# Shaping a minibinder against a DUF5611 protein

The target was a DUF5611 domain-containing protein from Methanomicrobiales: MQEYPIKRGLTKDLETRAVSELKNCFGVAPEKTGKGYRIAFGALKRLDVIIGAGGKTVTIDTESDLSATDVVIIDTNKRFRKFLDAVTGFSTKERVKRAKSAAEG

The starting design was a 72-residue minibinder: GRSEEEALRDILRRFEAGEVSDEEFLRFLSTHNPRLRALYRKYKRLMKTNIARQEYFFDELEEMVEEYERQQ

Predicted starting complex, target first:
Amino acid sequence: MQEYPIKRGLTKDLETRAVSELKNCFGVAPEKTGKGYRIAFGALKRLDVIIGAGGKTVTIDTESDLSATDVVIIDTNKRFRKFLDAVTGFSTKERVKRAKSAAEG
Amino acid sequence: GRSEEEALRDILRRFEAGEVSDEEFLRFLSTHNPRLRALYRKYKRLMKTNIARQEYFFDELEEMVEEYERQQ
Repeated sequence: MQEYPIKRGLTKDLETRAVSELKNCFGVAPEKTGKGYRIAFGALKRLDVIIGAGGKTVTIDTESDLSATDVVIIDTNKRFRKFLDAVTGFSTKERVKRAKSAAEG
Repeated sequence: GRSEEEALRDILRRFEAGEVSDEEFLRFLSTHNPRLRALYRKYKRLMKTNIARQEYFFDELEEMVEEYERQQ
């Protein structure tokens, strides 16, 4: 389970954007869950997207399909990075930097 | 190109732009540079159970390119 901060200016429409970007990036309509949304795609048996209070964070929880091939894994991973870019407003480099700082903190 | 790091910069840019197939990208990671192969082997194990770990792999790939540029 990984929590991602949302860039200032992108918090207001987080839930709407998360739903639209799940469709855009993975090509599947999410199922609404209690606090969030769920899909299955490629190397992921389950991807849960949980909307944080005030739209300030999104939390990702996943269950991997361990039988997935390397090609399926790399494709799923590319789509996931595009999803996070669109939803959070941060790049992979920025997200990794923030994650490392939080662990030290 | 001039170096393995320049080849990595080129294929990474082309991969993110969709100009290189996933298969071609995987072959590059597997066959060209011992440091790159070791990094991919480590990352492959980690990301099978945690998709978030893939971002660390790509961050390290970018760092390899930047390290080369600093040495020029």

The site was mostly helical. The target's Val71 and Ile74 offered a hydrophobic surface between the acidic Asp70 and Asp75, and the binder covered this stretch with Phe15, Asp22, Leu26 and Lys44. Binder Ile51 sat against another patch, around target Leu44, Thr62 and Phe80. Elsewhere the target was positively charged, and its Arg81, Arg95 and Lys93 paired with binder Glu16, Glu55 and Glu66.

All complexes here were modelled, so both contacts and binding outcomes are predictions, not measurements. Each round mutated the current lead, meaning the best binder up to that point, and was compared with it.

## Round 1: Asp22Glu

Status of Asp22Glu: predicted affinity fell far below that of the starting design, which remained the current lead. Asp22, in binder helix 2, had touched target Ile74 and formed a salt bridge with Lys78, while lying near the like charge of Asp75. Glutamate kept the charge on a longer side chain, perhaps a poorer fit, but no reliable complex emerged to show why.

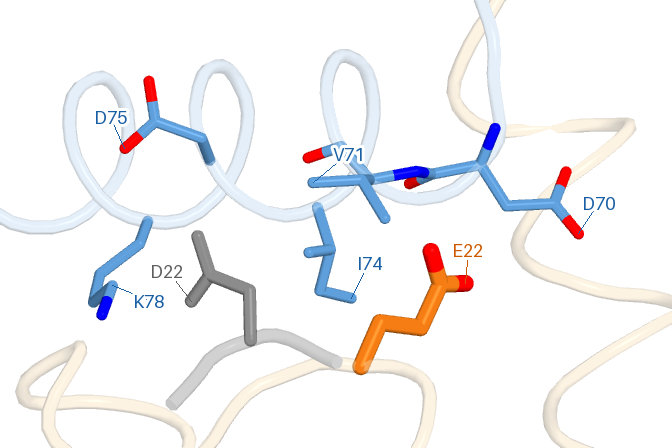
Asp22Glu overlaid on the earlier pose near target Ile74, Asp75 and Lys78, with the old side chain gray, the new one orange and target residues blue. These views use one predicted model apiece and draw its polar contacts as dashes; the description keeps to bonds found in a majority of the models.

## Round 2: Asp22Val and Lys48Arg

Asp22Val with Lys48Arg seemed to enhance predicted affinity, and both were carried forward. Val22 lay against target Val71, Ile74 and Asp75, giving up a salt bridge but removing an acid from beside another acid.

In binder helix 3, Arg48 kept the backbone hydrogen bond to target Ser64. It also hydrogen-bonded to the backbone of target Leu66 and Ala68, touched Ile73 and paired with Asp70, as suits arginine's broad, donor-rich tip. Either mutation could have driven the gain.

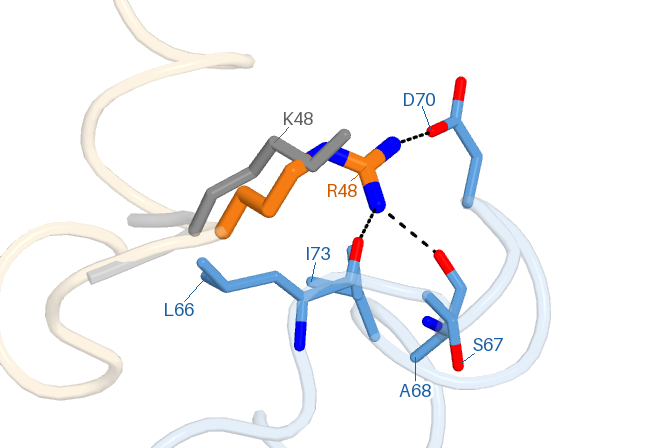
Lys48Arg beside target Leu66, Ala68, Asp70 and Ile73.

## Round 3: Thr49Ile and Phe58Ile

The predicted affinity conferred by Thr49Ile and Phe58Ile trailed far behind that of the current lead. Binder Thr49, in helix 3, had made a backbone hydrogen bond to target Ser64, while Phe58, in helix 4, had rested on target Arg81. The variant could not be placed with confidence, and the effects of losing a hydroxyl and an aromatic ring could not be separated.

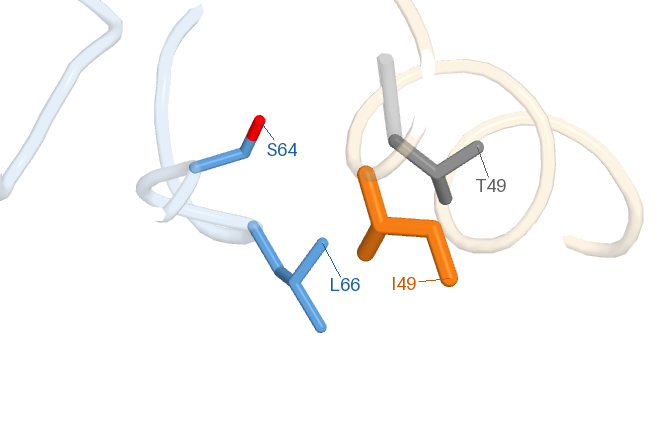
Thr49Ile near target Ser64 and Leu66.

## Round 4: Tyr40Phe and Glu55Gln

Status of Tyr40Phe with Glu55Gln: computed affinity dropped sharply versus the current lead. Tyr40, in binder helix 3, had hydrogen-bonded to target Asp70. Glu55, in binder helix 4, had hydrogen-bonded to target Thr92 and formed a salt bridge with Arg95. Removing the tyrosine's hydroxyl or the glutamate's charge may explain why no convincing binding mode remained.

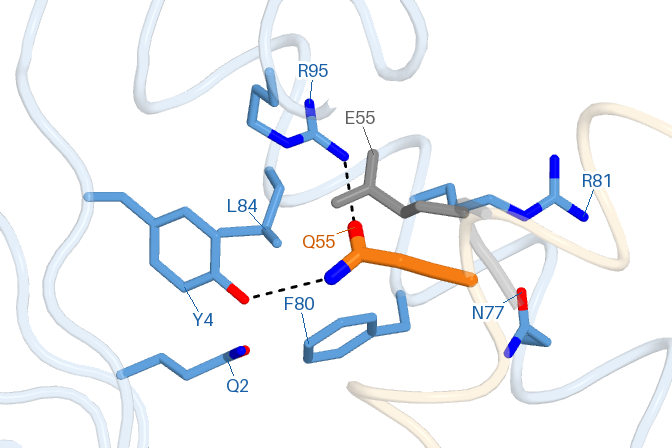
Glu55Gln among target Tyr4, Phe80, Arg81 and Arg95.

## Round 5: Val22Gln and Glu55Thr

Val22Gln with Glu55Thr seemed to diminish predicted affinity greatly, and left the binder's placement uncertain. Glutamine put a longer, polar side chain where valine had met target Val71 and Ile74, and threonine lacked the charge to pair with target Arg95. Either was a plausible cause.

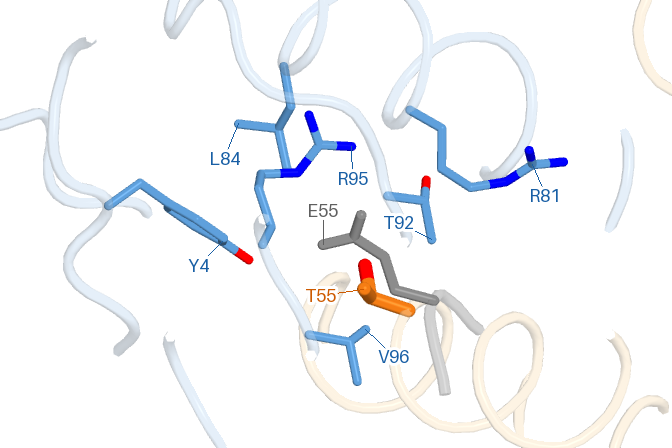
Glu55Thr overlaid on the earlier pose near target Arg81, Thr92 and Arg95.

## Round 6: Ile51Pro and Phe58Ile

The predicted affinity conferred by Ile51Pro and Phe58Ile exceeded that of the current lead, and both were kept. Pro51 sat at the start of binder helix 4, where proline's rigid ring is often well tolerated. It retained contact with target Leu44 and Phe80 and added Thr62. Binder Ile58 reached target Thr92 as well as Arg81, and binder Gln54 gained hydrogen bonds to target Arg81 and the Asn77 backbone.

Neither mutation could take sole credit. Since Ile58 was tolerated here, however, Thr49Ile became the likelier problem in round 3.

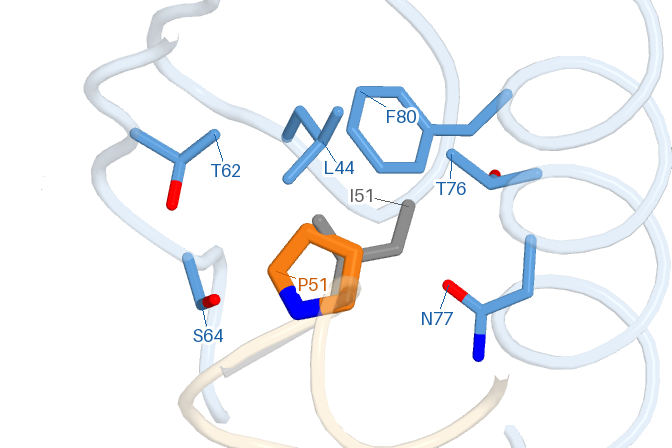
Ile51Pro beside target Leu44, Thr62 and Phe80.

## Round 7: Glu55Asp

Status of Glu55Asp: predicted affinity improved over the current lead, and the mutation was carried forward. Like glutamate, aspartate touched target Arg81, hydrogen-bonded to Thr92 and paired with Arg95. Next door, binder Gln54 exchanged its hydrogen bond to the target backbone at Asn77 for bonds at Ile74 and Lys78. The shorter acid may have let helix 4 settle more favorably while preserving the salt bridge.

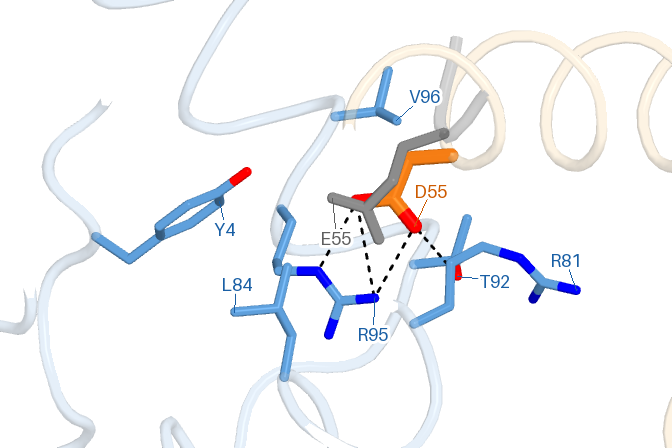
Glu55Asp with target Arg81, Thr92 and Arg95.

## Round 8: Glu16Leu

Glu16Leu seemed to weaken predicted binding severely. Glu16, in binder helix 1, had formed salt bridges with target Arg81 and Lys82, whereas leucine found no lasting partner. Neighbouring Phe15 also lost its hold on target Ile74 and Lys78, and new contacts elsewhere did not compensate. The acid probably helped anchor this part of the helix.

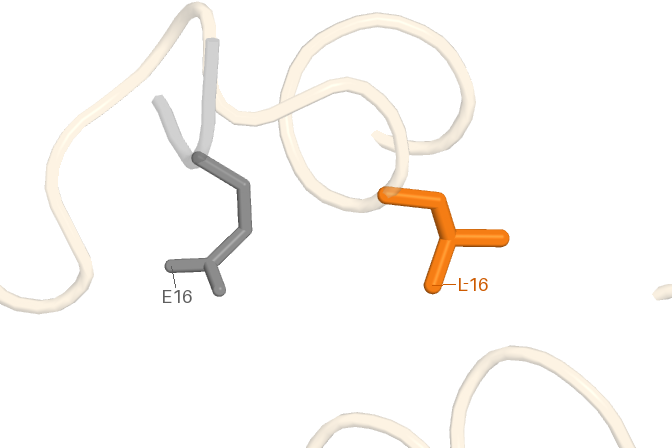
Glu16Leu with the old binder overlaid on the new pose and no target residue close enough to draw.

## Round 9: Arg45Lys and Glu69Lys

The computed affinity conferred by Arg45Lys and Glu69Lys fell far short of the current lead's. These binder positions, in helices 3 and 4, had no consistent target contact before or after. Elsewhere, binder Glu16, Glu23 and Met47 lost interactions with target Lys82, Val71 and Ile74, respectively. Contacts at the mutated positions did not explain the result.

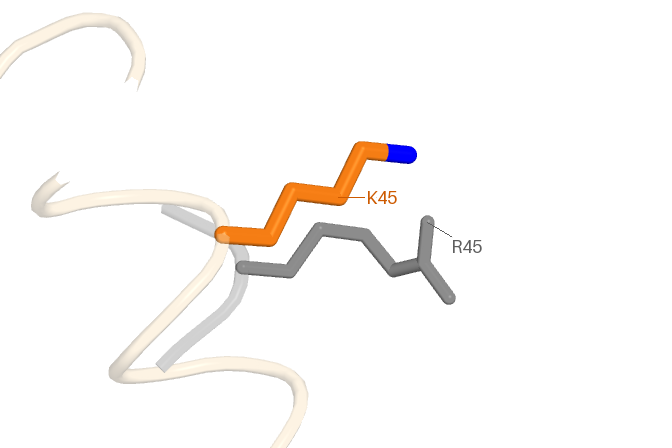
Arg45Lys, with no target residue near enough to show.

## Round 10: Val22Asp

Status of Val22Asp: predicted affinity was greatly diminished versus the current lead. The restored aspartate touched target Ile74 but lost valine's contacts with Val71 and Asp75, and binder Glu16 lost its salt bridges. This reversion isolated position 22 and suggested that a compact nonpolar residue suited the acid-flanked hydrophobic patch better than a negative charge did.

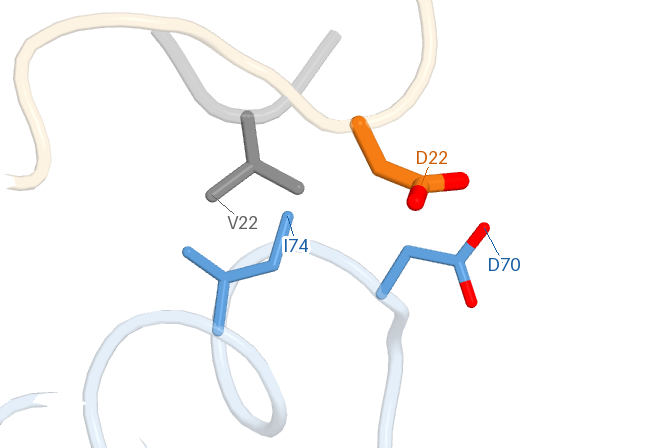
Val22Asp near target Asp70 and Ile74, with the old binder overlaid on the new pose.

## Round 11: Val22Asp and Ala52Gln

Val22Asp with Ala52Gln seemed to cut modelled affinity steeply. Ala52, in binder helix 4, had only grazed the target, while glutamine hydrogen-bonded to target Tyr4 and touched Ile60 and Phe80. But binder Asp22 lay near the like charge of target Asp70, and binder Phe15 lost its contacts. Given round 10, the aspartate was the likely liability, and Gln52 did not rescue it.

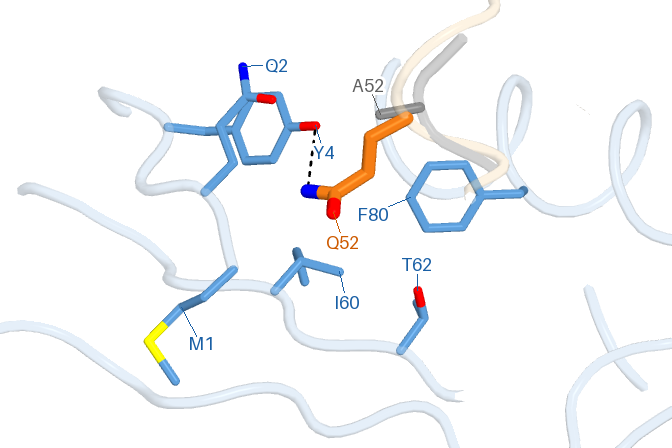
Ala52Gln among target Tyr4, Ile60 and Phe80.

## Round 12: Leu26Pro and Gln54Leu

The predicted affinity conferred by Leu26Pro and Gln54Leu lagged far behind the current lead's, with no dependable complex. Binder Leu26 had covered target Asp70, Val71 and Ile74, and a proline there may have distorted helix 2. Leucine at binder position 54 could not reproduce glutamine's side-chain hydrogen bonds to Arg81 and the backbone of the target.

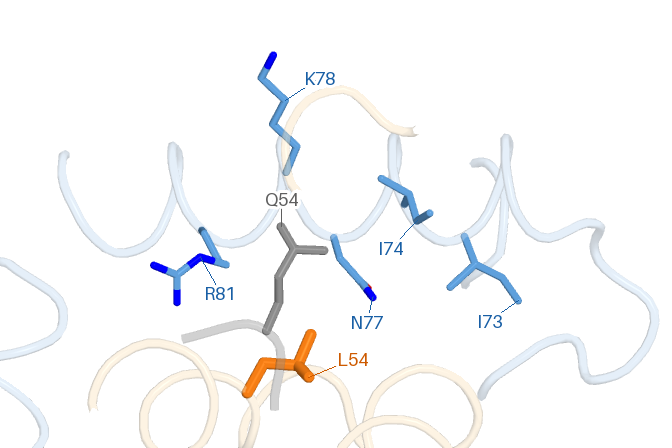
Gln54Leu near target Ile74, Asn77, Lys78 and Arg81.

## Round 13: Glu23Ser and Asn50Gly

Status of Glu23Ser with Asn50Gly: expected affinity was much lower than the current lead's, and the binding geometry was unresolved. Glu23, in binder helix 2, had leaned on target Val71, while the binder's loop residue Asn50 had only brushed target Ser64 and Asn77. Serine may have sacrificed packing, or glycine may have loosened the loop.

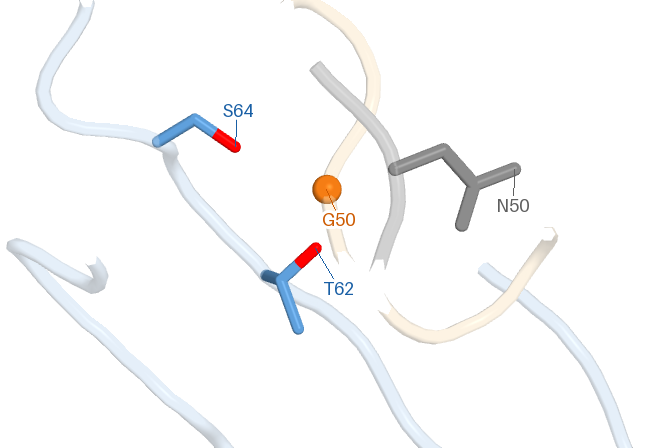
Asn50Gly beside target Thr62 and Ser64.

## Round 14: Asn50Leu and Asp59Gly

Asn50Leu with Asp59Gly seemed to reduce predicted affinity drastically, leaving no trustworthy complex. Asp59, in binder helix 4, had touched target Val96 and paired with Lys100. Glycine removed that side chain and may have destabilized the helix, although replacing the loop's asparagine could also have mattered.

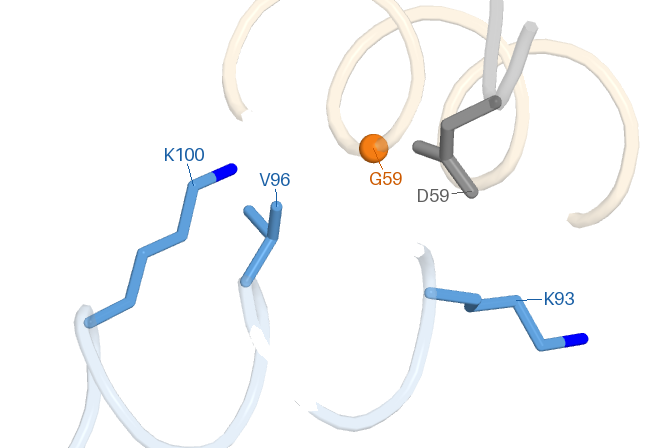
Asp59Gly near target Lys93, Val96 and Lys100.

## Round 15: Glu23Met

The modelled affinity conferred by Glu23Met trailed the current lead's by a wide margin. Binder Glu23 had rested on target Val71, seemingly a suitable neighbour for methionine, yet the variant had no well-defined placement. That contact did not explain the preference for glutamate.

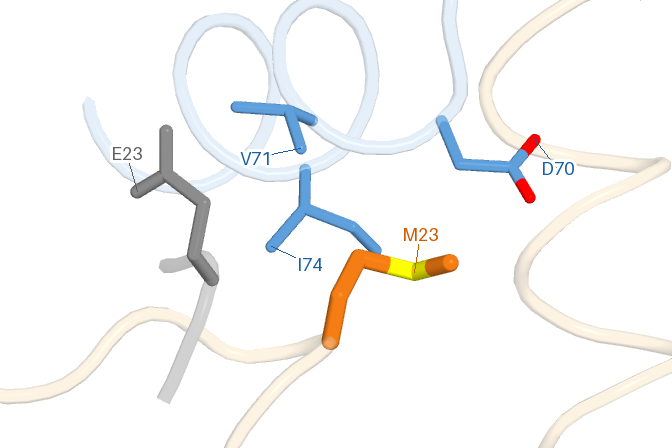
Glu23Met overlaid on the earlier pose near target Asp70, Val71 and Ile74.

## Round 16: Phe15Ala and Arg48Lys

Status of Phe15Ala with Arg48Lys: predicted affinity declined heavily versus the current lead, and no reliable arrangement emerged. Alanine removed the ring in binder helix 1 that had covered target Ile74 and Lys78. Lysine kept the charge at position 48, but in the starting design it had lacked arginine's links to target Leu66, Ala68 and Asp70. Both changes may have contributed.

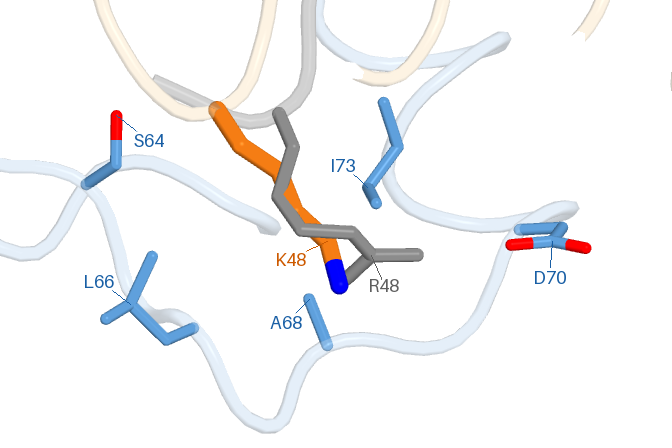
Arg48Lys with target Ser64, Leu66, Ala68 and Asp70.

## Round 17: Glu23Met and Leu26Tyr

Glu23Met with Leu26Tyr seemed to lower computed affinity sharply, and the interface could not be modelled confidently. Tyrosine may have been too bulky where binder Leu26 had fitted against target Asp70, Val71 and Ile74. However, Glu23Met had caused a large loss alone, so tyrosine's own effect remained unknown.

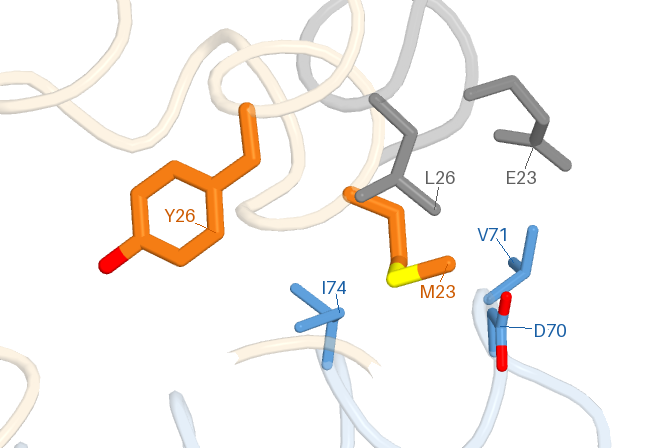
Leu26Tyr and Glu23Met overlaid on the earlier pose near target Asp70, Val71 and Ile74.

## Round 18: Gly18Arg and Lys44Pro

The predicted affinity conferred by Gly18Arg and Lys44Pro was far below the current lead's, with no clear binding mode. Binder Gly18, in a loop, had skimmed target Lys78, so arginine risked charge repulsion. Proline removed the side chain of binder Lys44, which had paired with target Asp70, and may also have disrupted helix 3.

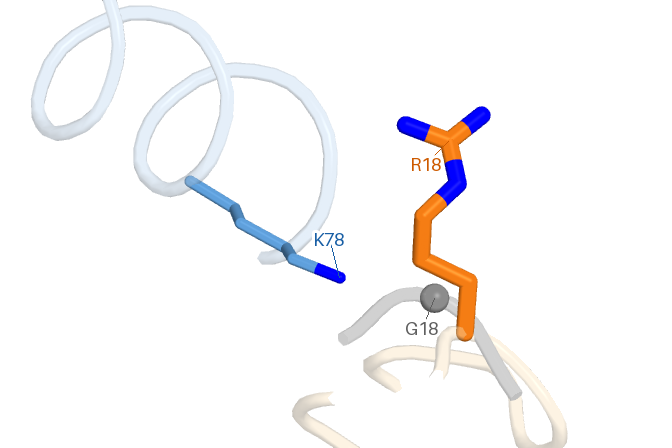
Gly18Arg overlaid on the earlier pose near target Lys78.

## The final design

The best design overall came from round 7 and carried Asp22Val, Lys48Arg, Ile51Pro, Glu55Asp and Phe58Ile. Its interface was modelled with confidence, and it was predicted to bind far better than the starting design.

Final sequence: GRSEEEALRDILRRFEAGEVSVEEFLRFLSTHNPRLRALYRKYKRLMRTNPARQDYFIDELEEMVEEYERQQ

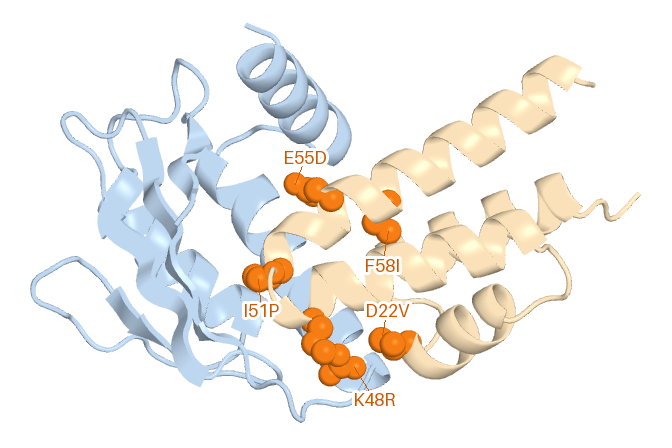
The final complex, with the target pale blue, the binder pale orange and side chains that differ from the start as orange spheres.

## What this target wants from a binder

The predictions favored nonpolar cover over target Val71 and Ile74, supplied by binder Phe15, Val22, Leu26 and Met47. The clearest evidence was at position 22, where compact valine was much preferred to aspartate. Beside that patch, the best design met target Asp70 with positive side chains, Lys44 and Arg48, the latter also bonding to the target backbone.

Facing the target's basic residues, the predictions favored acids on the binder: Glu16 for Arg81 and Lys82, and the short Asp55 for Arg95, supported by Asp59 for Lys100 and Glu66 for Lys93. Binder helix 4 also supplied nonpolar Pro51 against target Leu44 and Phe80, Ile58 against target Arg81 and Thr92, and a hydrogen-bonding Gln54, though none of these was tested alone.

The predictions argued against an acid at binder position 22 and against swapping Glu16 or Glu23 for a hydrophobic residue. More tentatively, because those mutations came in pairs, they disfavored a neutral residue at 55, replacing the loop's Asn50, and proline at 26 or 44, in contrast to the proline accepted at the start of helix 4.